Scientist: The target is an endonuclease/exonuclease/phosphatase family protein from an Acetobacteraceae bacterium: MLSSPKIRILSWNLLHKKGASVDDIYNVIERINPDVLTLQEARLNIEEIQNKLGGFFIRTALPGREHGLACWSKLSPISPPISCTLPAGIIVKRTALILKFESAIGPISIANVHLSHGQLLNRRQLRTIAPYLGNPGVIIGDFNLIGRINLKGFKEVGPHIPTHRMLNHFPLRLDRCLVKGLQSIQVGRLPKLGSDHHPIMIDLLPTPSN

The starting minibinder has 78 residues: MKKIKLEELFNKIQDYLEVADATLKFGEDKIVLTVEDKSGKVKKIEVIPDPEDKTKVKRVIAYYKDGSVDDDFLRKFQ

In silico complex, binder last:
Amino acid sequence: MLSSPKIRILSWNLLHKKGASVDDIYNVIERINPDVLTLQEARLNIEEIQNKLGGFFIRTALPGREHGLACWSKLSPISPPISCTLPAGIIVKRTALILKFESAIGPISIANVHLSHGQLLNRRQLRTIAPYLGNPGVIIGDFNLIGRINLKGFKEVGPHIPTHRMLNHFPLRLDRCLVKGLQSIQVGRLPKLGSDHHPIMIDLLPTPSN
Amino acid sequence: MKKIKLEELFNKIQDYLEVADATLKFGEDKIVLTVEDKSGKVKKIEVIPDPEDKTKVKRVIAYYKDGSVDDDFLRKFQ
């Protein structure tokens, strides 16, 4: 009993053009040892991760695009993944990828998201996602969202420093994490390597129940 | 003299626009919010970060649909 059970979740927008390589992902997995890695802007070549590392892998391209959402995990899925259709903006249709895993802290629901840039639209997208999550639940990814998030039953965890940095561009905190029934014990922003986004890392425990 | 943090400003801008969606665009050394509401007066807002601390705000510029410009829009939130 030297340590409590926990789950380590990473999220990373890979940047589909000249972005993070498969080798960058191998280095992050090897060094950080996440339980779950959620990816945004993942192209087809990212599927090679499962061949080398085993474990669970899924990738779903956005409609009409070569990239989309992906997840790698060493955990066992306990139900089929759900692709949740989100309210659309004018240009890009969006989905969320909802996953359920057996973990060291019990069953856990995780939504991998890449939200729209409309600041009311992306909050509406979060409200659409929330009912799909069990307790405990996590919404993590590239929110493209600035400012406070009010989502019933969820609280924000994760790093409070910019996660998107490009030369000569204003740095922004776009990669966010919301949790239900969980508390964070450690958060981090990792090196961005080949992407313009940094991976974010959150270590989670259940909140005590009455 | 304490400058407003970017995220605090964005909360205030979101409250100000309340019913209008504002679409985020990245610019060199600025953030652009395109306002998508035909009933409102504001067309676009530019947020210019402090060059010495890019977590803080230097200026906010509002562009109105009638072509007028308020280059000190930040004062509405102080």

Where do they meet?

Colleague: Mostly along target loops. Binder Ala22 and Leu24 form backbone hydrogen bonds with target Gln119 and His117, while hydrophobic side chains cover target Ile146, Phe170 and Leu172. Here, residues numbered above 100 are the target's, and the others are the binder's. All structures and binding changes are computational predictions rather than observations.

Scientist: What happens with p.Val19Gly, p.Ala20Thr and p.Ala22Val in the loop after helix 1, plus p.Phe26Ile in strand 1?

Colleague: This mutant is predicted to bind much more tightly and becomes the parent sequence. Val22 keeps its backbone bond and adds packing against Gln119. Ile26 retains Leu172 and trades Leu174 for His164 and His169, while positions 19 and 20 still only graze Leu120. Binder Val47 and Val57 also reach Phe170. Broader packing may explain the gain, but no replacement is isolated.

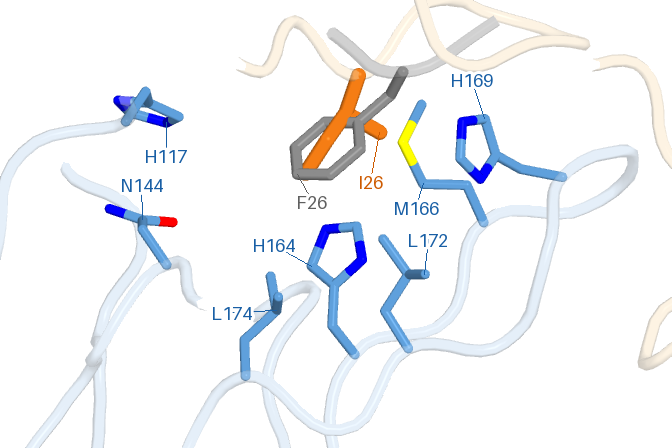
Binder p.Phe26Ile, old side chain gray and new orange, with target residues including His164, His169 and Leu172 in blue. These views use one predicted model apiece and draw its polar contacts as dashes; the text follows the consensus of the predictions, so the two can differ.

Scientist: And p.Asn11Asp in helix 1, with p.Val22Glu and p.Gly27Asn in loops?

Colleague: They are predicted to be strongly deleterious. In the parent sequence, Asn11 skims Arg148, Val22 lies against Gln119 and the Gly27 backbone bonds to His169. The mutant cannot be placed reliably, so the cause is unclear.

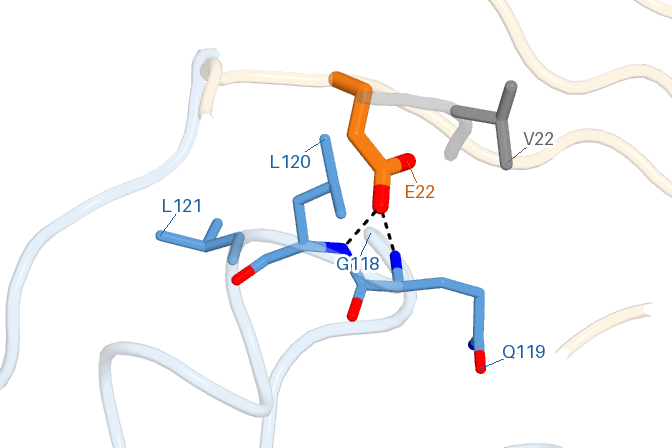
Binder p.Val22Glu beside target Gln119 and Leu120.

Scientist: What about helical p.Phe10Asp, strand replacement p.Leu24Phe, and loop replacements p.Gly27Ser and p.Glu28Tyr?

Colleague: The mutant is predicted to bind far more weakly. Asp10 gains a salt bridge to Arg123, Phe24 reaches more neighbours and Tyr28 meets Asn168. However, position 10 leaves Gln119, position 27 loses its His169 bond, and Val47 and Val57 leave Phe170. Those losses may outweigh the gains.

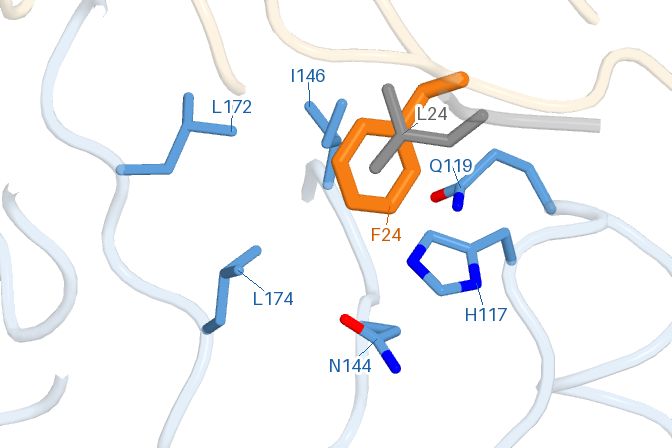
Binder p.Leu24Phe among target His117, Ile146 and Leu172.

Scientist: How do p.Glu7Ala in helix 1, p.Glu28Thr and p.Ile31Tyr in strand 2 fare?

Colleague: Together they are predicted to be highly deleterious. Glu7 normally touches Gly147, Glu28 is peripheral, and Ile31 rests against His169 and Phe170. Tyrosine might crowd that spot, but there is no trustworthy complex to check.

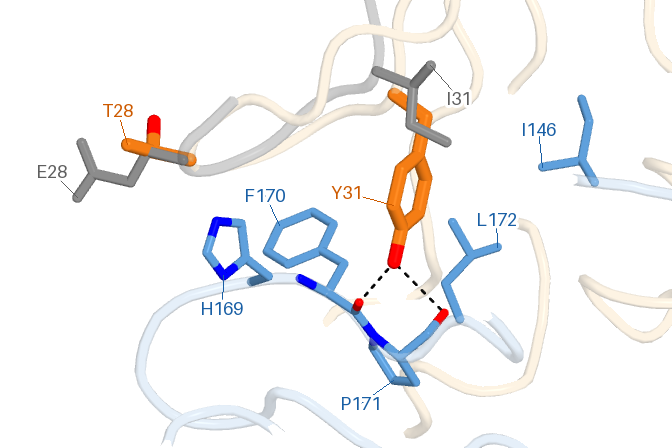
Binder p.Ile31Tyr and p.Glu28Thr near target His169 and Phe170.

Scientist: And p.Leu24Met alone?

Colleague: It is predicted to be beneficial and joins the parent sequence. Met24 preserves the backbone bond to His117 and the contact with Ile146, and now also packs against His117, although Ile26 loses His164. A flexible, unbranched hydrophobic chain probably fits this space better than leucine.

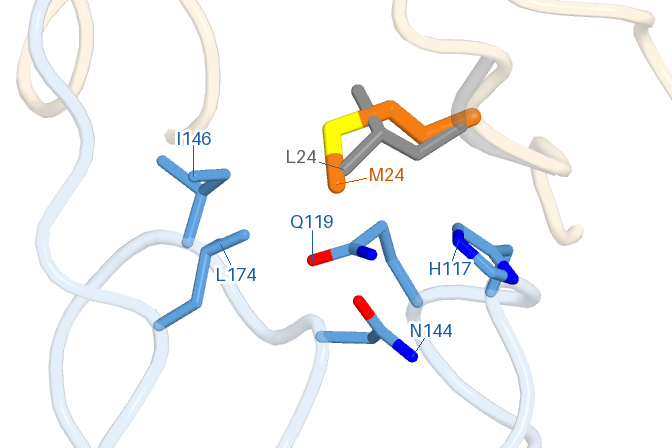
Binder p.Leu24Met with target His117 and Ile146.

Scientist: What of p.Ile31Met, loop replacement p.Glu36Lys and p.Val47Ala in strand 3?

Colleague: This mutant is predicted to bind much more weakly. Met31 swaps His169 for Ile146, and both it and Ala47 still touch Phe170. Position 36 has no lasting contact either way, while Met24 loses its His117 packing. Alanine may cover Phe170 less well, though its share is uncertain.

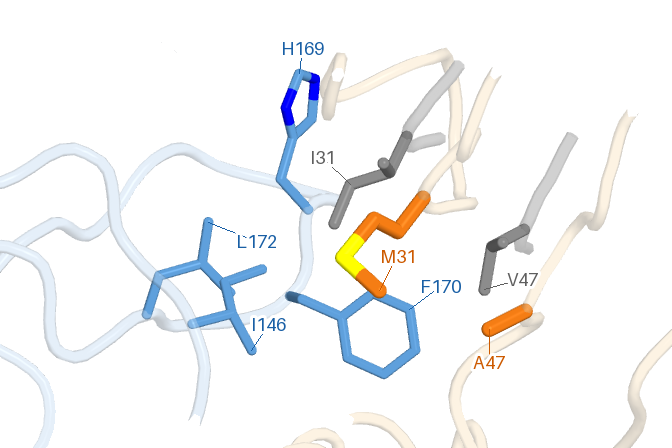
Binder p.Ile31Met and p.Val47Ala around target Ile146 and Phe170.

Scientist: Suppose we combine p.Val22Leu and p.Thr23Asp in the loop with p.Ile26Val?

Colleague: That is predicted to be strongly deleterious. Leu22 keeps its backbone bond but stops packing against Gln119. Asp23 exchanges His117 packing for a hydrogen bond to the Gly118 backbone, and Met24 also loses His117 packing. Val26 retains His169 and Leu172, so I suspect looser packing around the loop.

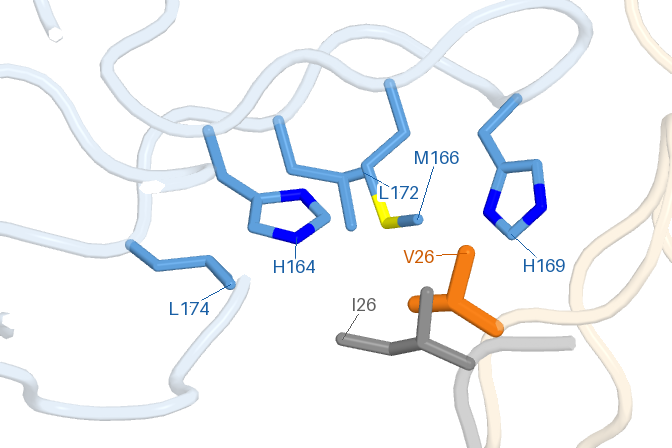
Binder p.Ile26Val beside target His169 and Leu172.

Scientist: What does p.Thr23Pro do by itself?

Colleague: The mutant is predicted to bind more weakly. Pro23 lies against Gly118 instead of His117, and Met24 loses its His117 packing too. Apparently, new bonds from Glu7 to Arg173 and from Asn11 to Arg148 do not compensate.

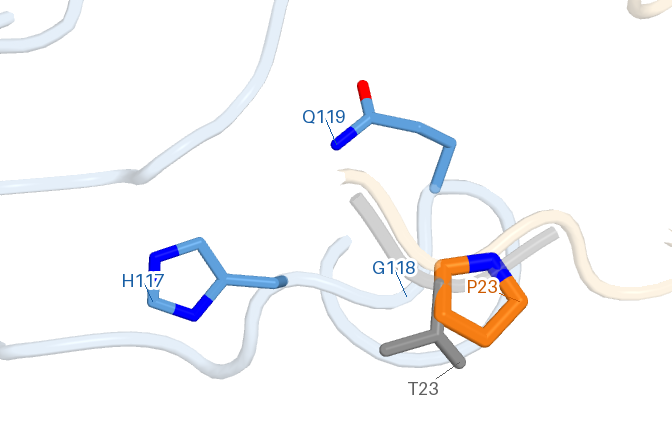
Binder p.Thr23Pro alongside target His117, Gly118 and Gln119.

Scientist: And p.Glu7Ser, p.Met24Arg and p.Glu28Lys?

Colleague: They are predicted to be severely deleterious, and no dependable arrangement emerges. Glu7 and Met24 both touch Ile146 in the parent sequence, while Glu28 sits at the edge. Arginine's charge may suit that hydrophobic spot poorly, and all three replacements make the binder more positive against an arginine-rich site.

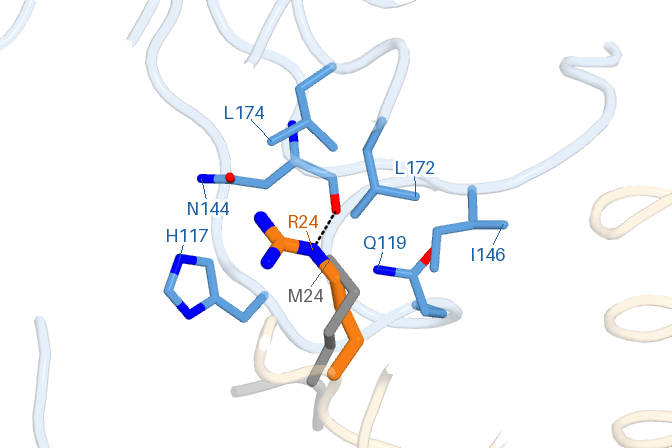
Binder p.Met24Arg near target His117 and Ile146.

Scientist: How about p.Ile48Glu and p.Pro49Phe in strand 3, with loop replacement p.Lys56Phe?

Colleague: This combination is predicted to bind far more weakly. Pro49 normally nestles against His169 and Phe170, whereas Ile48 and Lys56 only brush Phe170. Larger rings might obstruct the fit, but without a credible bound structure that is conjecture.

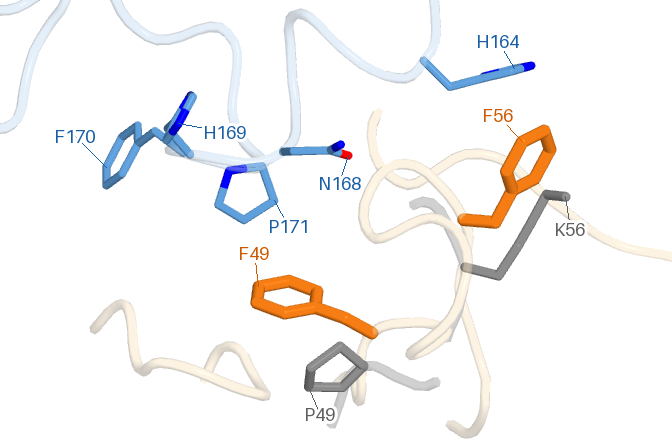
Binder p.Pro49Phe and p.Lys56Phe by target His169 and Phe170.

Scientist: What follows from p.Lys54Glu in that loop?

Colleague: It is predicted to be deleterious. Lysine lies against Asn168 and His169; glutamate instead meets Pro171 and forms a salt bridge with Arg165. Ile26 and Gly27 lose their His169 interactions, and Val57 leaves Phe170. The new charge pair seems to cost the surrounding fit.

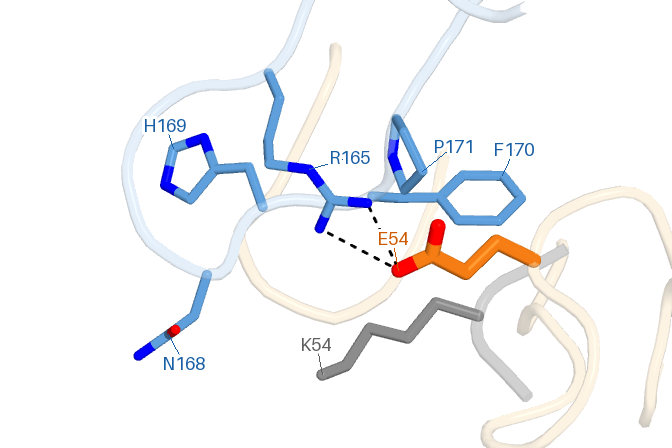
Binder p.Lys54Glu with target Arg165, Asn168, His169 and Pro171.

Scientist: And the opposite charge reversal, p.Glu7Arg?

Colleague: That mutant is predicted to bind much more weakly. Glu7 packs against Ile146 and Gly147, but Arg7 merely grazes Gly147 and Arg148. Packing on Gln119, His117 and His169 also diminishes. Repulsion from target Arg148 and Arg173 is a plausible cause.

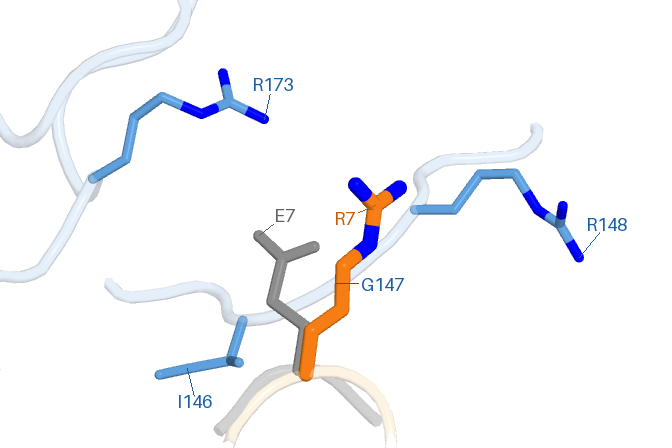
Binder p.Glu7Arg near target Gly147, Arg148 and Arg173.

Scientist: What about p.Met24Ala?

Colleague: It is predicted to be highly deleterious, leaving the binder's placement uncertain. Alanine could still make the backbone bond, but is presumably too short to span His117 and Ile146 as methionine does.

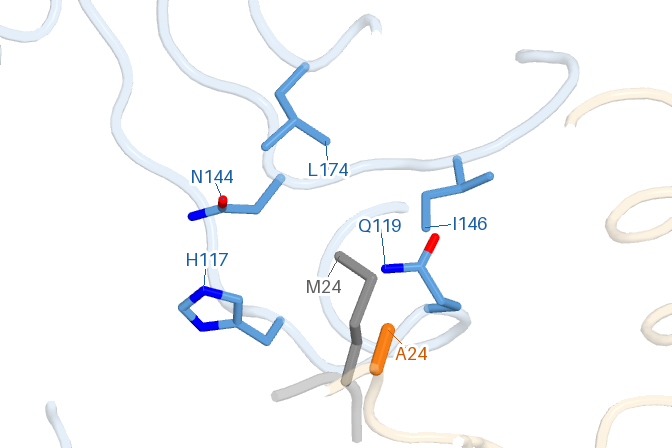
Binder p.Met24Ala beside target His117 and Ile146.

Scientist: And p.Leu6Val in helix 1, with p.Gly19Gln and p.Pro49Phe?

Colleague: The mutant is predicted to bind far more weakly, with no reliable geometry. Leu6 normally bridges Ile146 and Phe170, Pro49 also touches Phe170, and Gly19 hardly reaches Leu120. Disturbed packing around Phe170 could explain both mutants containing Phe49, though neither isolates it.

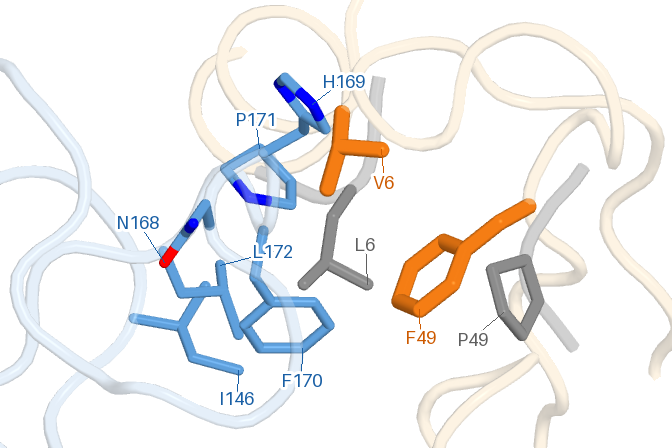
Binder p.Pro49Phe and p.Leu6Val around target Ile146 and Phe170.

Scientist: How do p.Asn11Asp and p.Gln14Leu in helix 1 fare with p.Thr23Pro?

Colleague: They are predicted to be beneficial, and all are carried forward. Where Asn11 has no steady contact, Asp11 packs against Arg148, bonds to its backbone and pairs with its charge. Leu14 settles against Gln119, which Gln14 only skims. Glu7 gains a salt bridge to Arg173 and the Thr20 backbone bonds to Arg124, although Pro23 hardly touches His117 and Gly27 loses its His169 bond. Since proline alone is predicted to be deleterious, the helix replacements probably supply the gain, but their shares are unknown.

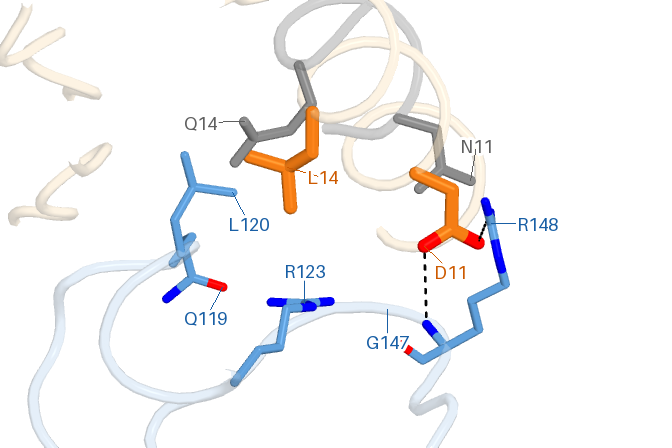
Binder p.Gln14Leu and p.Asn11Asp with target Gln119 and Arg148.

Scientist: Which design is best overall?

Colleague: That mutant, which is predicted to bind much more tightly than the starting design: MKKIKLEELFDKILDYLEGTDVPMKIGEDKIVLTVEDKSGKVKKIEVIPDPEDKTKVKRVIAYYKDGSVDDDFLRKFQ

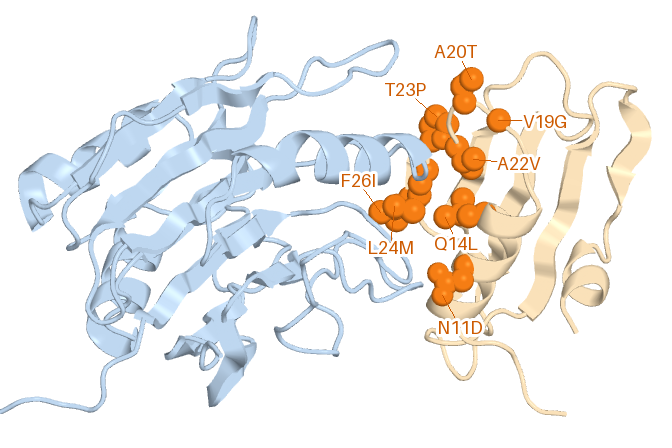
The final complex, target pale blue and binder pale orange, with side chains that differ from the start as orange spheres.

Scientist: So what does this target want from a binder?

Colleague: The predictions favor backbone pairing from binder positions 22 and 24 to target Gln119 and His117, with Asp21 bonding to the target backbone from Gln119 to Leu121. Position 24 does best with a long, flexible hydrophobic chain, methionine. Leu6 and Phe10 cover Ile146, Leu14 meets Gln119, and Ile26 meets Leu172. Target Phe170 is surrounded by aliphatic side chains: Leu6, Ile31, Val47, Pro49 and Val57. Acidic residues at 7 and 11 complement Arg173 and Arg148.

The predictions disfavor alanine at 24, arginine at 7, glutamate at 54 and proline alone at 23. Less certainly, they discourage resizing the side chains around Phe170, or gaining a salt bridge at the expense of existing packing.